A leucine looks outward from a helix, with polar and charged residues for neighbours. It belongs to our target, an archaeal ParE toxin from the type II toxin-antitoxin system parDE, and facing it is our binder, an antibody Fv.

Here is the target: MTSIIPDYMPYGVEITETAKKELKRFNSEILQHFSKKVEKIRSNPKVFGKPLRSEYFGIWEYYFEKRFRILFKIDESRNIIVIVGIKHKDWF

And here is the starting design: VH: EVQLQQSGPELVKPGASVKMSCKASGYDITRYIMHWNKQSHGKSLEWIGYIITRLELDGYNHKFKGKATLTVDKSSSTAYMDVRTLTSEDSAVYYCGRSDDSRLEYWGQGTTLTVSS VL: DVLMTQTPLSLPVSLGDQASISCRSSQTLLSSNGHYLLEWYLQKPGQSPKLLIYKASNRASGVPDRFSGSGSGTDFTLKISRVEAEDLGVYYCFQNNYFPLTFGGGTKLEIK

Computed backbone of the complex, before any changes:
């Protein structure tokens, strides 16, 4: 048996109520793009994400629709990411 | 090949509830958004709502909020719609549809619901 | 809610004719990404709708080039250059730029 073992550890995904509400303002096209970005983040969150600093320590960001950021935490003990917000880049 | 196979026709009495299914094959259901639409006999389509299957995050047309509930069973690759407190106005054909790149390209064959005393 | 108004409601044609169907929206369908999120569908009796055109002017896979979509803003048109028997049915426009997503009332293409 010589197969390359695939990555069995894509992260699970949870989303906060705050982030759910922020998502509801976007149209159908943008929600589909968001869904694709979530798949990318969960596959390798530390490669695709950028860690935030200072008061946002422990939160990661990934760009979304050029002027927005997906904010997430990585919970290694449960092998999940938790989407905590979708914020305009000027919010920071 | 992408296929959406919907459950068979339903004949139900007013006041009951019905749960219809939409089984996806040929793709990973968790990577796409599923939509549901209603078409009353001889009329245009009405959009009911969506579900982001990975997140099980549903959203509704205000006209159907409280009437329809969208869920998904990821392990069986099946989306569900529950329609409650049925009246004759709920008699229609119901379609599931998968969006792809901002277009509703793949449709199920439809489930006919008849609400009759 | 975005109102989608189709004209005409019924379009009788002879085979080989050009057909033109109009759809107007109560709001612009221009998305933040620069696309007009307007789709056209054909529904034949007893069948589910079949996508013809997306983003106002792009033909879906397998759709013959006699179908073309055009328009911008709030005013959109579907043209069929030479109507064939398999083109008969009800045509719907659909906007997916604003929730709730909304369909036009339909245009029945039929033989005169």
């Amino acid at each position: 048996m010589t197969s390359i073992i695939p990555d069995y550890m894509p992260y699970g995904v949870e989303i906060t109520e705050t982030a759910k509400k922020e998502l509801k303002r976007f149209n159908s096209e943008i929600l589909q793009h968001f869904s694709k970005k979530v798949e990318k983040i969960r596959s390798n969150p530390k490669v695709f994400g950028k860690p935030l600093r200072s008061e946002y320590f422990g939160i990661w960001e990934y760009y979304f629709e050029k002027r927005f950021r997906i904010l997430f935490k990585i919970d290694e003990s449960r092998n999940i990411i938790v989407i905590v917000g979708i914020k305009h880049k000027d919010w920071f | 090949e992408v296929q959406l196979q919907q459950s068979g026709p339903e004949l139900v009495k007013p006041g009951a509830s019905v749960k219809m299914s939409c089984k996806a094959s040929g793709y990973d259901i968790t990577r796409y958004i599923m939509h549901w639409n209603k078409q009353s006999h001889g009329k245009s389509l009405e959009w009911i709502g969506y579900i982001i299957t990975r997140l099980e995050l549903d959203g509704y047309n205000h006209k159907f909020k409280g009437k329809a509930t969208l869920t998904v069973d990821k392990s069986s690759s099946t989306a569900y719609m529950d329609v409650r407190t049925l009246t004759s106005e709920d008699s229609a054909v119901y379609y599931c549809g998968r969006s792809d790149d901002s277009r509703l390209e793949y449709w199920g064959q439809g489930t006919t619901l008849t609400v009759s005393s | 809610d975005v109102l989608m108004t189709q004209t005409p409601l019924s379009l009788p044609v002879s085979l080989g004719d050009q057909a033109s169907i109009s759809c107007r929206s109560s709001q612009t369908l221009l998305s933040s990404n620069g696309h007009y999120l307007l789709e056209w569908y054909l529904q034949k009796p007893g069948q589910s709708p079949k996508l013809l055109i997306y983003k106002a002017s792009n033909r879906a896979s397998g759709v013959p080039d006699r179908f073309s979509g055009s328009g911008s803003g709030t005013d959109f048109t579907l043209k069929i250059s030479r109507v064939e028997a398999e083109d008969l049915g009800v045509y719907y426009c659909f906007q997916n730029n604003y929730f709730p997503l909304t369909f036009g009332g339909g245009t029945k293409l039929e033989i005169k």

Every structure is a prediction, and every effect on binding is judged by scoring the modelled interface, so nothing here is measured. Numbering runs sequentially along each chain and follows no antibody scheme. Antibody residues carry the label VH or VL, and unlabelled ones are the toxin's.

Our leucine is L31, and at the start VH I33, VH Y50 and VL F99 lie against it. CDR-H2 reaches the hydrophobic V13, I15 and F34 and the charged E39 and R42, while the VL loops gather around N27, S28 and E29. Each trial modifies the best design so far, the incumbent, and is compared with it.

We begin with VL F99L, in CDR-L3, and the design ranks worse. The phenylalanine rests against N27, S28 and L31, whereas leucine only grazes them and F26. A new backbone hydrogen bond between VL N96 and S28 does not make up the difference. Leucine is still hydrophobic, so the ring's breadth is probably what is missed. The starting design stays.

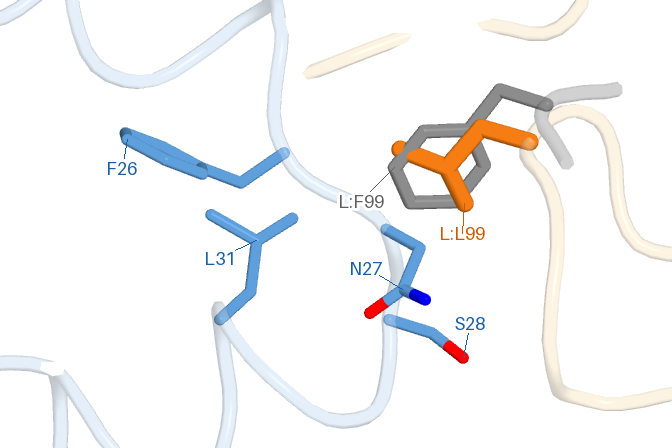
VL F99L beside F26, N27, S28 and L31, with the old side chain in gray, the new one in orange and the target residues in blue. Each close-up shows one of several predicted models, with close polar atoms joined by dashes; a bond that most other predictions lack is treated as absent in the text.

Trial 2 is VH R54K, in CDR-H2, and it is predicted to bind far worse. The arginine lies against V13 and forms a salt bridge with E39, despite also touching the like-charged R42. Lysine keeps the charge, but the model cannot place it reliably, so we have no new contacts to explain the loss. We keep arginine.

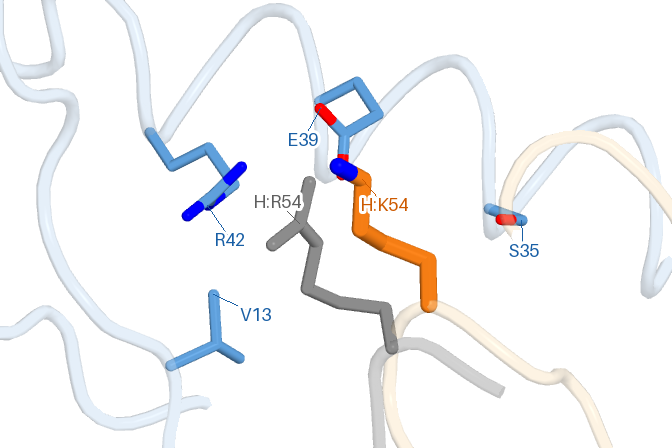
VH R54K with target residues V13, S35, E39 and R42.

With VH I33M, in CDR-H1, the modelled interaction gets stronger. Isoleucine contacts L31 and Q32. The longer, unbranched methionine keeps L31, reaches S28 and has a backbone hydrogen bond with Q32. Its neighbours adjust too: VH R31 and VH L55 pick up S35, and VH R54 picks up V38, while VH L55 leaves V13 and VL S31 loses its hydrogen bond to E29. A flexible side chain may let the loops settle better along the helix. This becomes the incumbent.

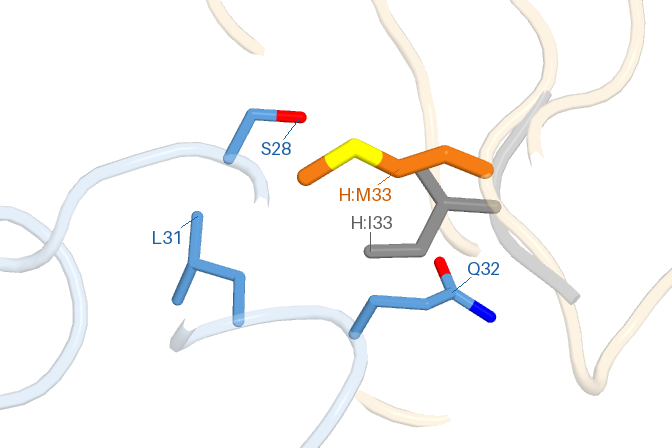
VH I33M with target residues S28, L31 and Q32.

Trial 4, VH I52F in CDR-H2, outperforms that design in silico. Isoleucine hardly reaches Q32 and S35, but phenylalanine lies against both and against L31. Around L31, VH L55 comes into contact as VH M33 and VH Y50 drop out. The ring seems to fill space over the helix that isoleucine leaves open, and we carry it forward.

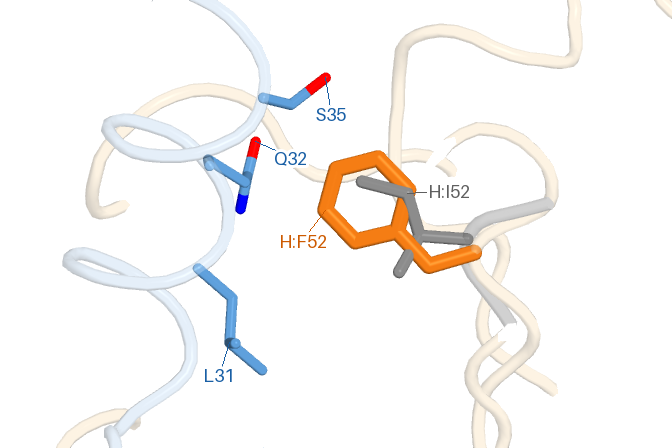
VH I52F with target residues L31, Q32 and S35.

Next comes VH F52D + E56Y, which ranks far worse. Aspartate hydrogen-bonds to S35 but gives up the ring's packing. VH E56 lies against K20 and forms a salt bridge with it, while tyrosine merely brushes K20 and V13. VH M33 regains L31, but VH R31 loses contacts with S35 and E39, and VH L55 loses I15. Either mutation could be responsible, and neither is kept.

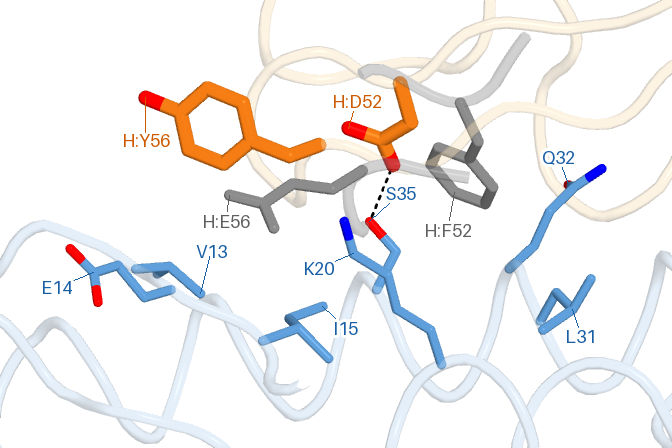
VH F52D + E56Y among target residues including V13, K20, L31, Q32 and S35.

In trial 6, VH F52E + S99T, the modelled interaction gets much weaker. Glutamate touches S35 and hydrogen-bonds to it, but lets go of L31 and Q32. VH M33 and VH Y50 return to L31, while VH R31 again loses contacts with S35 and E39. At VH position 99, in CDR-H3, serine and threonine both only skim the toxin. That makes the lost ring the likelier cause, though this trial does not isolate it. The incumbent stands.

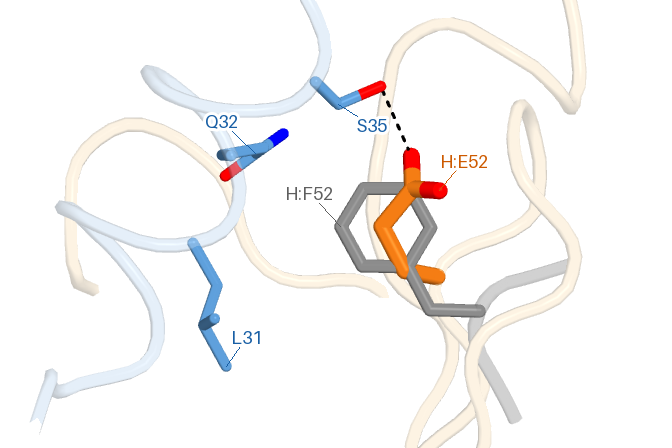
VH F52E with target residues L31, Q32 and S35.

VH L104I, in CDR-H3, ranks about the same as the incumbent. Neither isomer makes lasting contact with the toxin, which fits an exchange of similar side chains away from the interface. Leucine stays.

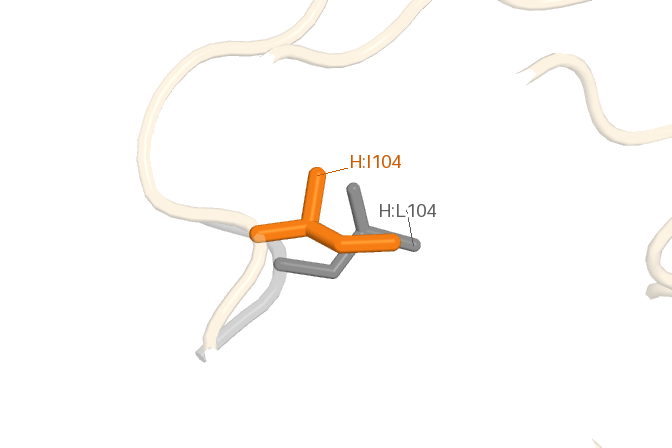
VH L104I, with no target residue near enough to be drawn.

Trial 8 pairs VL N33L + N96S, and the result is predicted to bind better. In CDR-L1, the asparagine is by now only loosely near E29, I30, H33 and E65, whereas leucine settles against E29, I30 and E65. That makes chemical sense, since glutamates have hydrocarbon stems and I30 is nonpolar. In CDR-L3, serine turns a glancing contact with S28 into a backbone hydrogen bond.

Elsewhere, VH L57 reaches L31, VH R31 loses its backbone bond to S35, and the salt bridge with K36 passes from VH D101 to VH D100. We cannot divide the credit between the mutations, and both enter the incumbent.

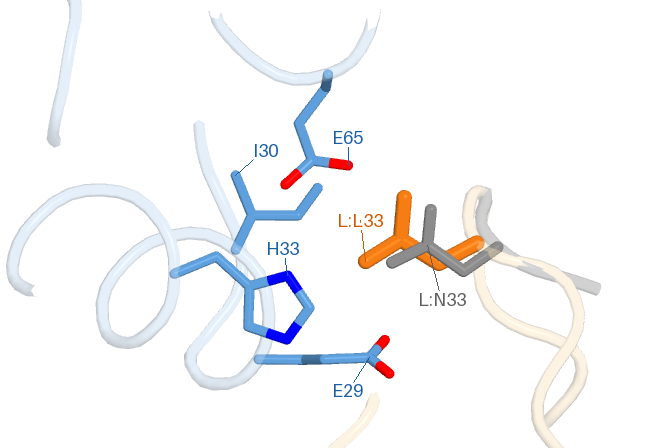
VL N33L with target residues E29, I30, H33 and E65.

VL H35N, also in CDR-L1, leaves predicted binding essentially unchanged. Histidine and asparagine each hydrogen-bond to E29, so either donor appears to serve, although VH S102 loses its contact with that glutamate. We retain histidine.

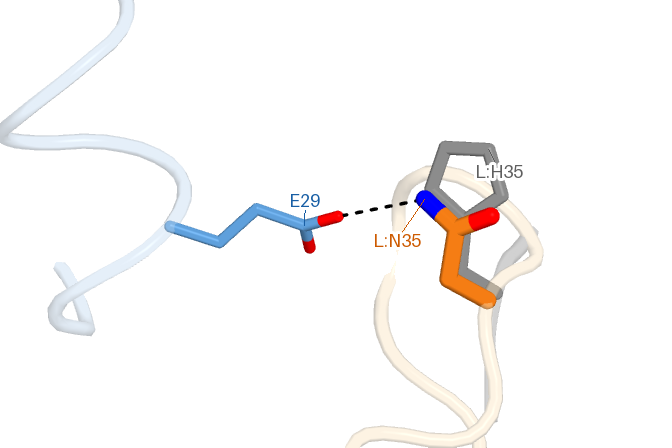
VL H35N with target residue E29.

Trial 10, VH D101E in CDR-H3, comes out about level in silico. The aspartate hydrogen-bonds to H33 but sits near the negative charge of E29. Glutamate, one carbon longer, keeps the bond, avoids that repulsion, rests on Q32 and H33 and forms a salt bridge with K36. These contacts look better, so they do not explain the tie. The mutation is not adopted.

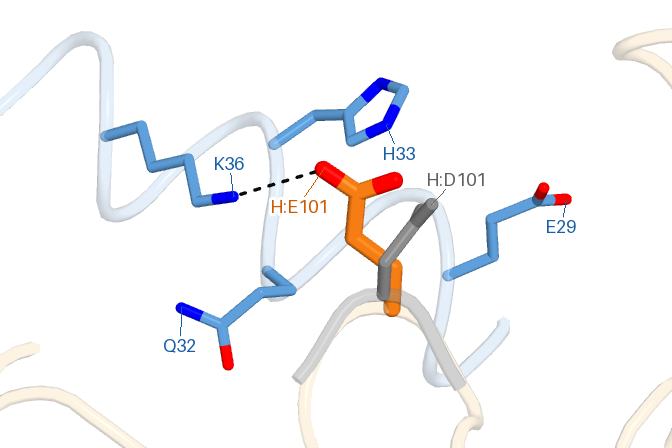
VH D101E with target residues E29, Q32, H33 and K36.

Trial 11 makes VL F99L in the present incumbent, and it ranks far worse. The ring's packing on N27, S28 and L31 disappears, and leucine now holds no stable contact at all. The mutations gathered since the start have evidently not made this phenylalanine dispensable, and it stays.

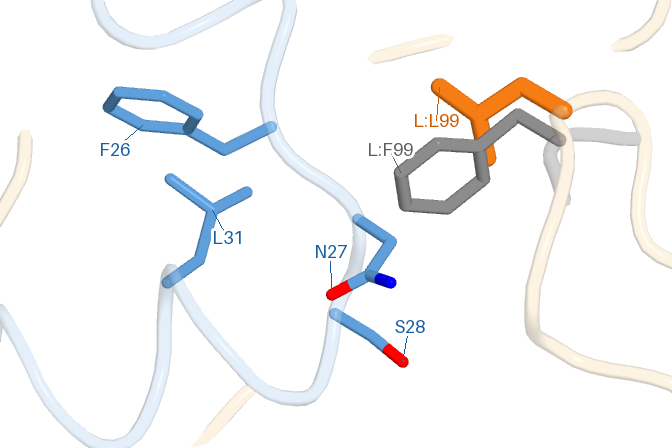
VL F99L with target residues F26, N27, S28 and L31.

VH D100V, in CDR-H3, is computed to be unfavorable. Aspartate forms a salt bridge with K36, while the neutral valine finds no steady partner. VH D101 takes over K36 and moves away from E29, but gives up its hydrogen bond to H33, and VL L33 loses E65. Having both aspartates may let the loop hold K36 and H33 at once. We keep them both.

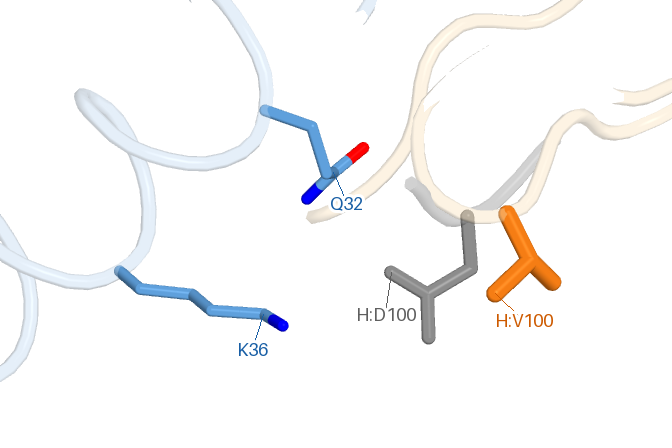
VH D100V with target residues Q32 and K36.

Trial 13 is VH E56I, and it underperforms in silico by a wide margin. In the incumbent, this glutamate lies along I15 and K20 and pairs with the lysine's charge. Isoleucine still touches K20, but I15 and the salt bridge are lost, as is the bridge from VH R31 to E39. Hydrophobic contact alone seems a poor substitute for glutamate's reach and charge, which may also account for some of the loss in trial 5. Glutamate remains.

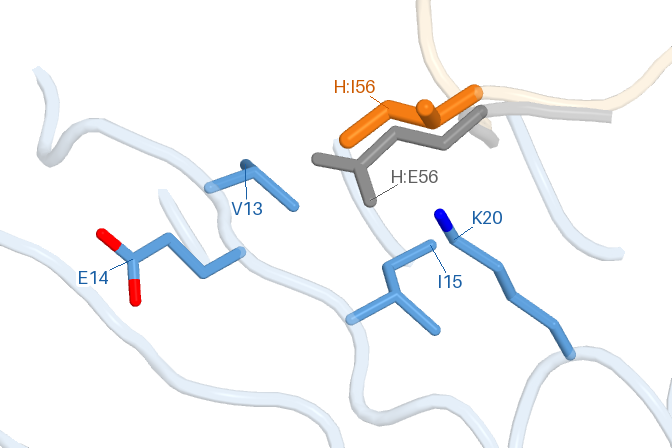
VH E56I with target residues V13, E14, I15 and K20.

With VL F99M, the modelled interaction gets weaker. Methionine keeps no steady hold on N27, S28 or L31, where the ring sits. VL L33 also loses E65, and VL S96 loses its backbone bond to S28. Taken with the leucine trials, this suggests that a flat, rigid aromatic face suits the start of the helix better than an aliphatic chain does. The incumbent is unchanged.

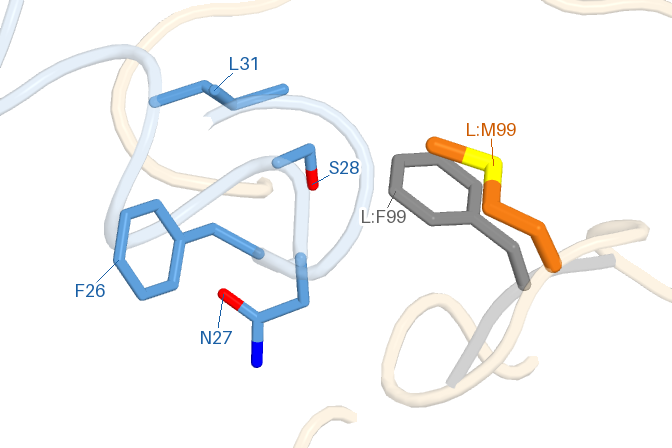
VL F99M with target residues F26, N27, S28 and L31.

Trial 15, VH L55M in CDR-H2, is predicted to bind much worse. Leucine nestles among I15, L31, F34 and S35. Methionine trades L31 for V38 and keeps the rest, while VH R31 loses its salt bridge with E39. Leucine's branched shape may fit this hydrophobic patch better, though the contacts only partly explain so large a drop. We stay with leucine.

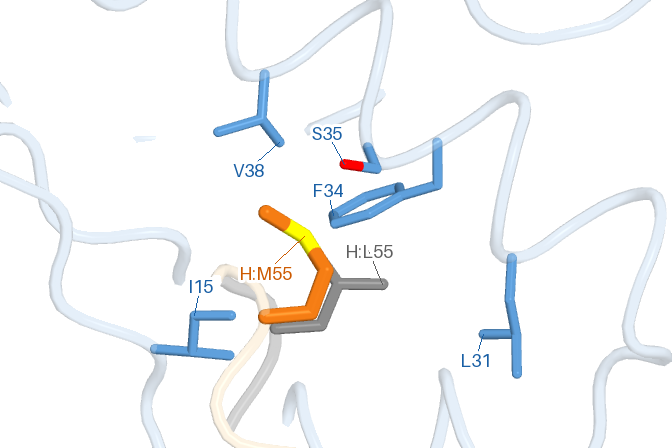
VH L55M with target residues I15, L31, F34, S35 and V38.

VH R54W ranks worse than the incumbent. Tryptophan keeps arginine's contacts with V13 and V38 and also lies against E39 and R42. It removes the repulsion from R42, but it cannot form the salt bridge with E39. VH D58 gains a bridge to K24, while VH L55 and VH L57 both leave L31 and VH R31 no longer rests on E39. The lost charge pair and a loop disturbed by the bulky ring probably outweigh the gains, and arginine is retained.

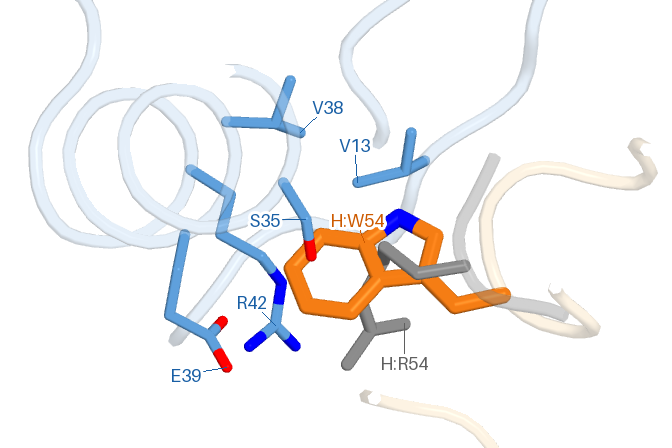
VH R54W with target residues V13, S35, V38, E39 and R42.

Trial 17, VH E105A in CDR-H3, is computed to be unfavorable. Neither side chain has a stable contact with the toxin, so the effect is presumably indirect. K36 switches from VH D100 to VH D101, which loses its hydrogen bond to H33, much as in trial 12, although VH R31 regains its backbone bond to S35. The glutamate may help position the loop, and it stays.

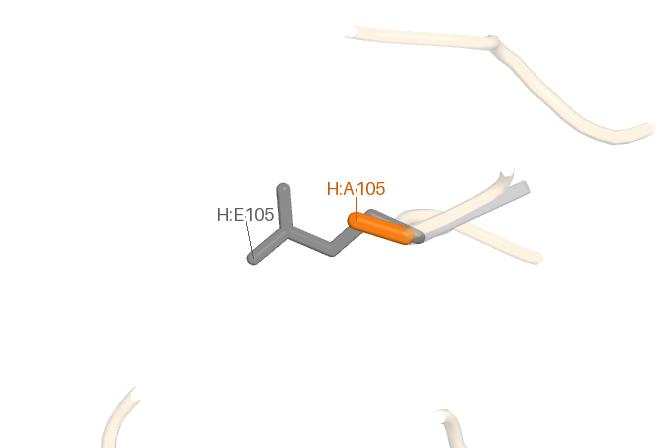
VH E105A, with no target residue near enough to be drawn.

The best design overall is therefore the one from trial 8, carrying VH I33M + I52F and VL N33L + N96S. It ranks far better than the start, and its interface is predicted with confidence.

Here is its sequence: VH: EVQLQQSGPELVKPGASVKMSCKASGYDITRYMMHWNKQSHGKSLEWIGYIFTRLELDGYNHKFKGKATLTVDKSSSTAYMDVRTLTSEDSAVYYCGRSDDSRLEYWGQGTTLTVSS VL: DVLMTQTPLSLPVSLGDQASISCRSSQTLLSSLGHYLLEWYLQKPGQSPKLLIYKASNRASGVPDRFSGSGSGTDFTLKISRVEAEDLGVYYCFQSNYFPLTFGGGTKLEIK

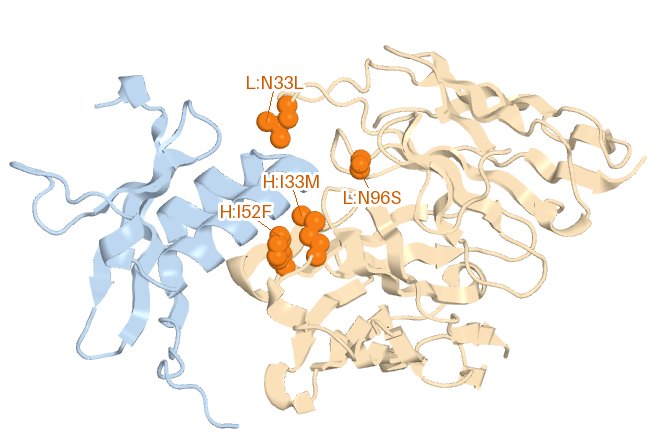
The whole final complex, with the target in pale blue, the binder in pale orange and the side chains that differ from the start as orange spheres.

So what does this toxin want from a binder? The predictions favor well-shaped hydrophobic cover around L31: phenylalanine at VH 52 and VL 99, methionine at VH 33, and leucine at VH 55 reaching across to I15 and F34. They also favor leucine at VL 33, against E29, I30 and E65, together with serine at VL 96 beside S28, though these are only tested as a pair.

Around that core, they favor complementary charges: arginine at VH 54 for E39, glutamate at VH 56 for K20, and aspartate at VH 100 for K36, with glutamate at VH 105 perhaps supporting the loop. Conservative changes at VL 35, VH 101 and VH 104 make little computed difference. What the predictions advise against is trading the aromatic rings for aliphatic or, probably, acidic side chains, replacing salt-bridge partners with hydrophobic ones, and assuming that lysine can stand in for VH R54 or methionine for VH L55.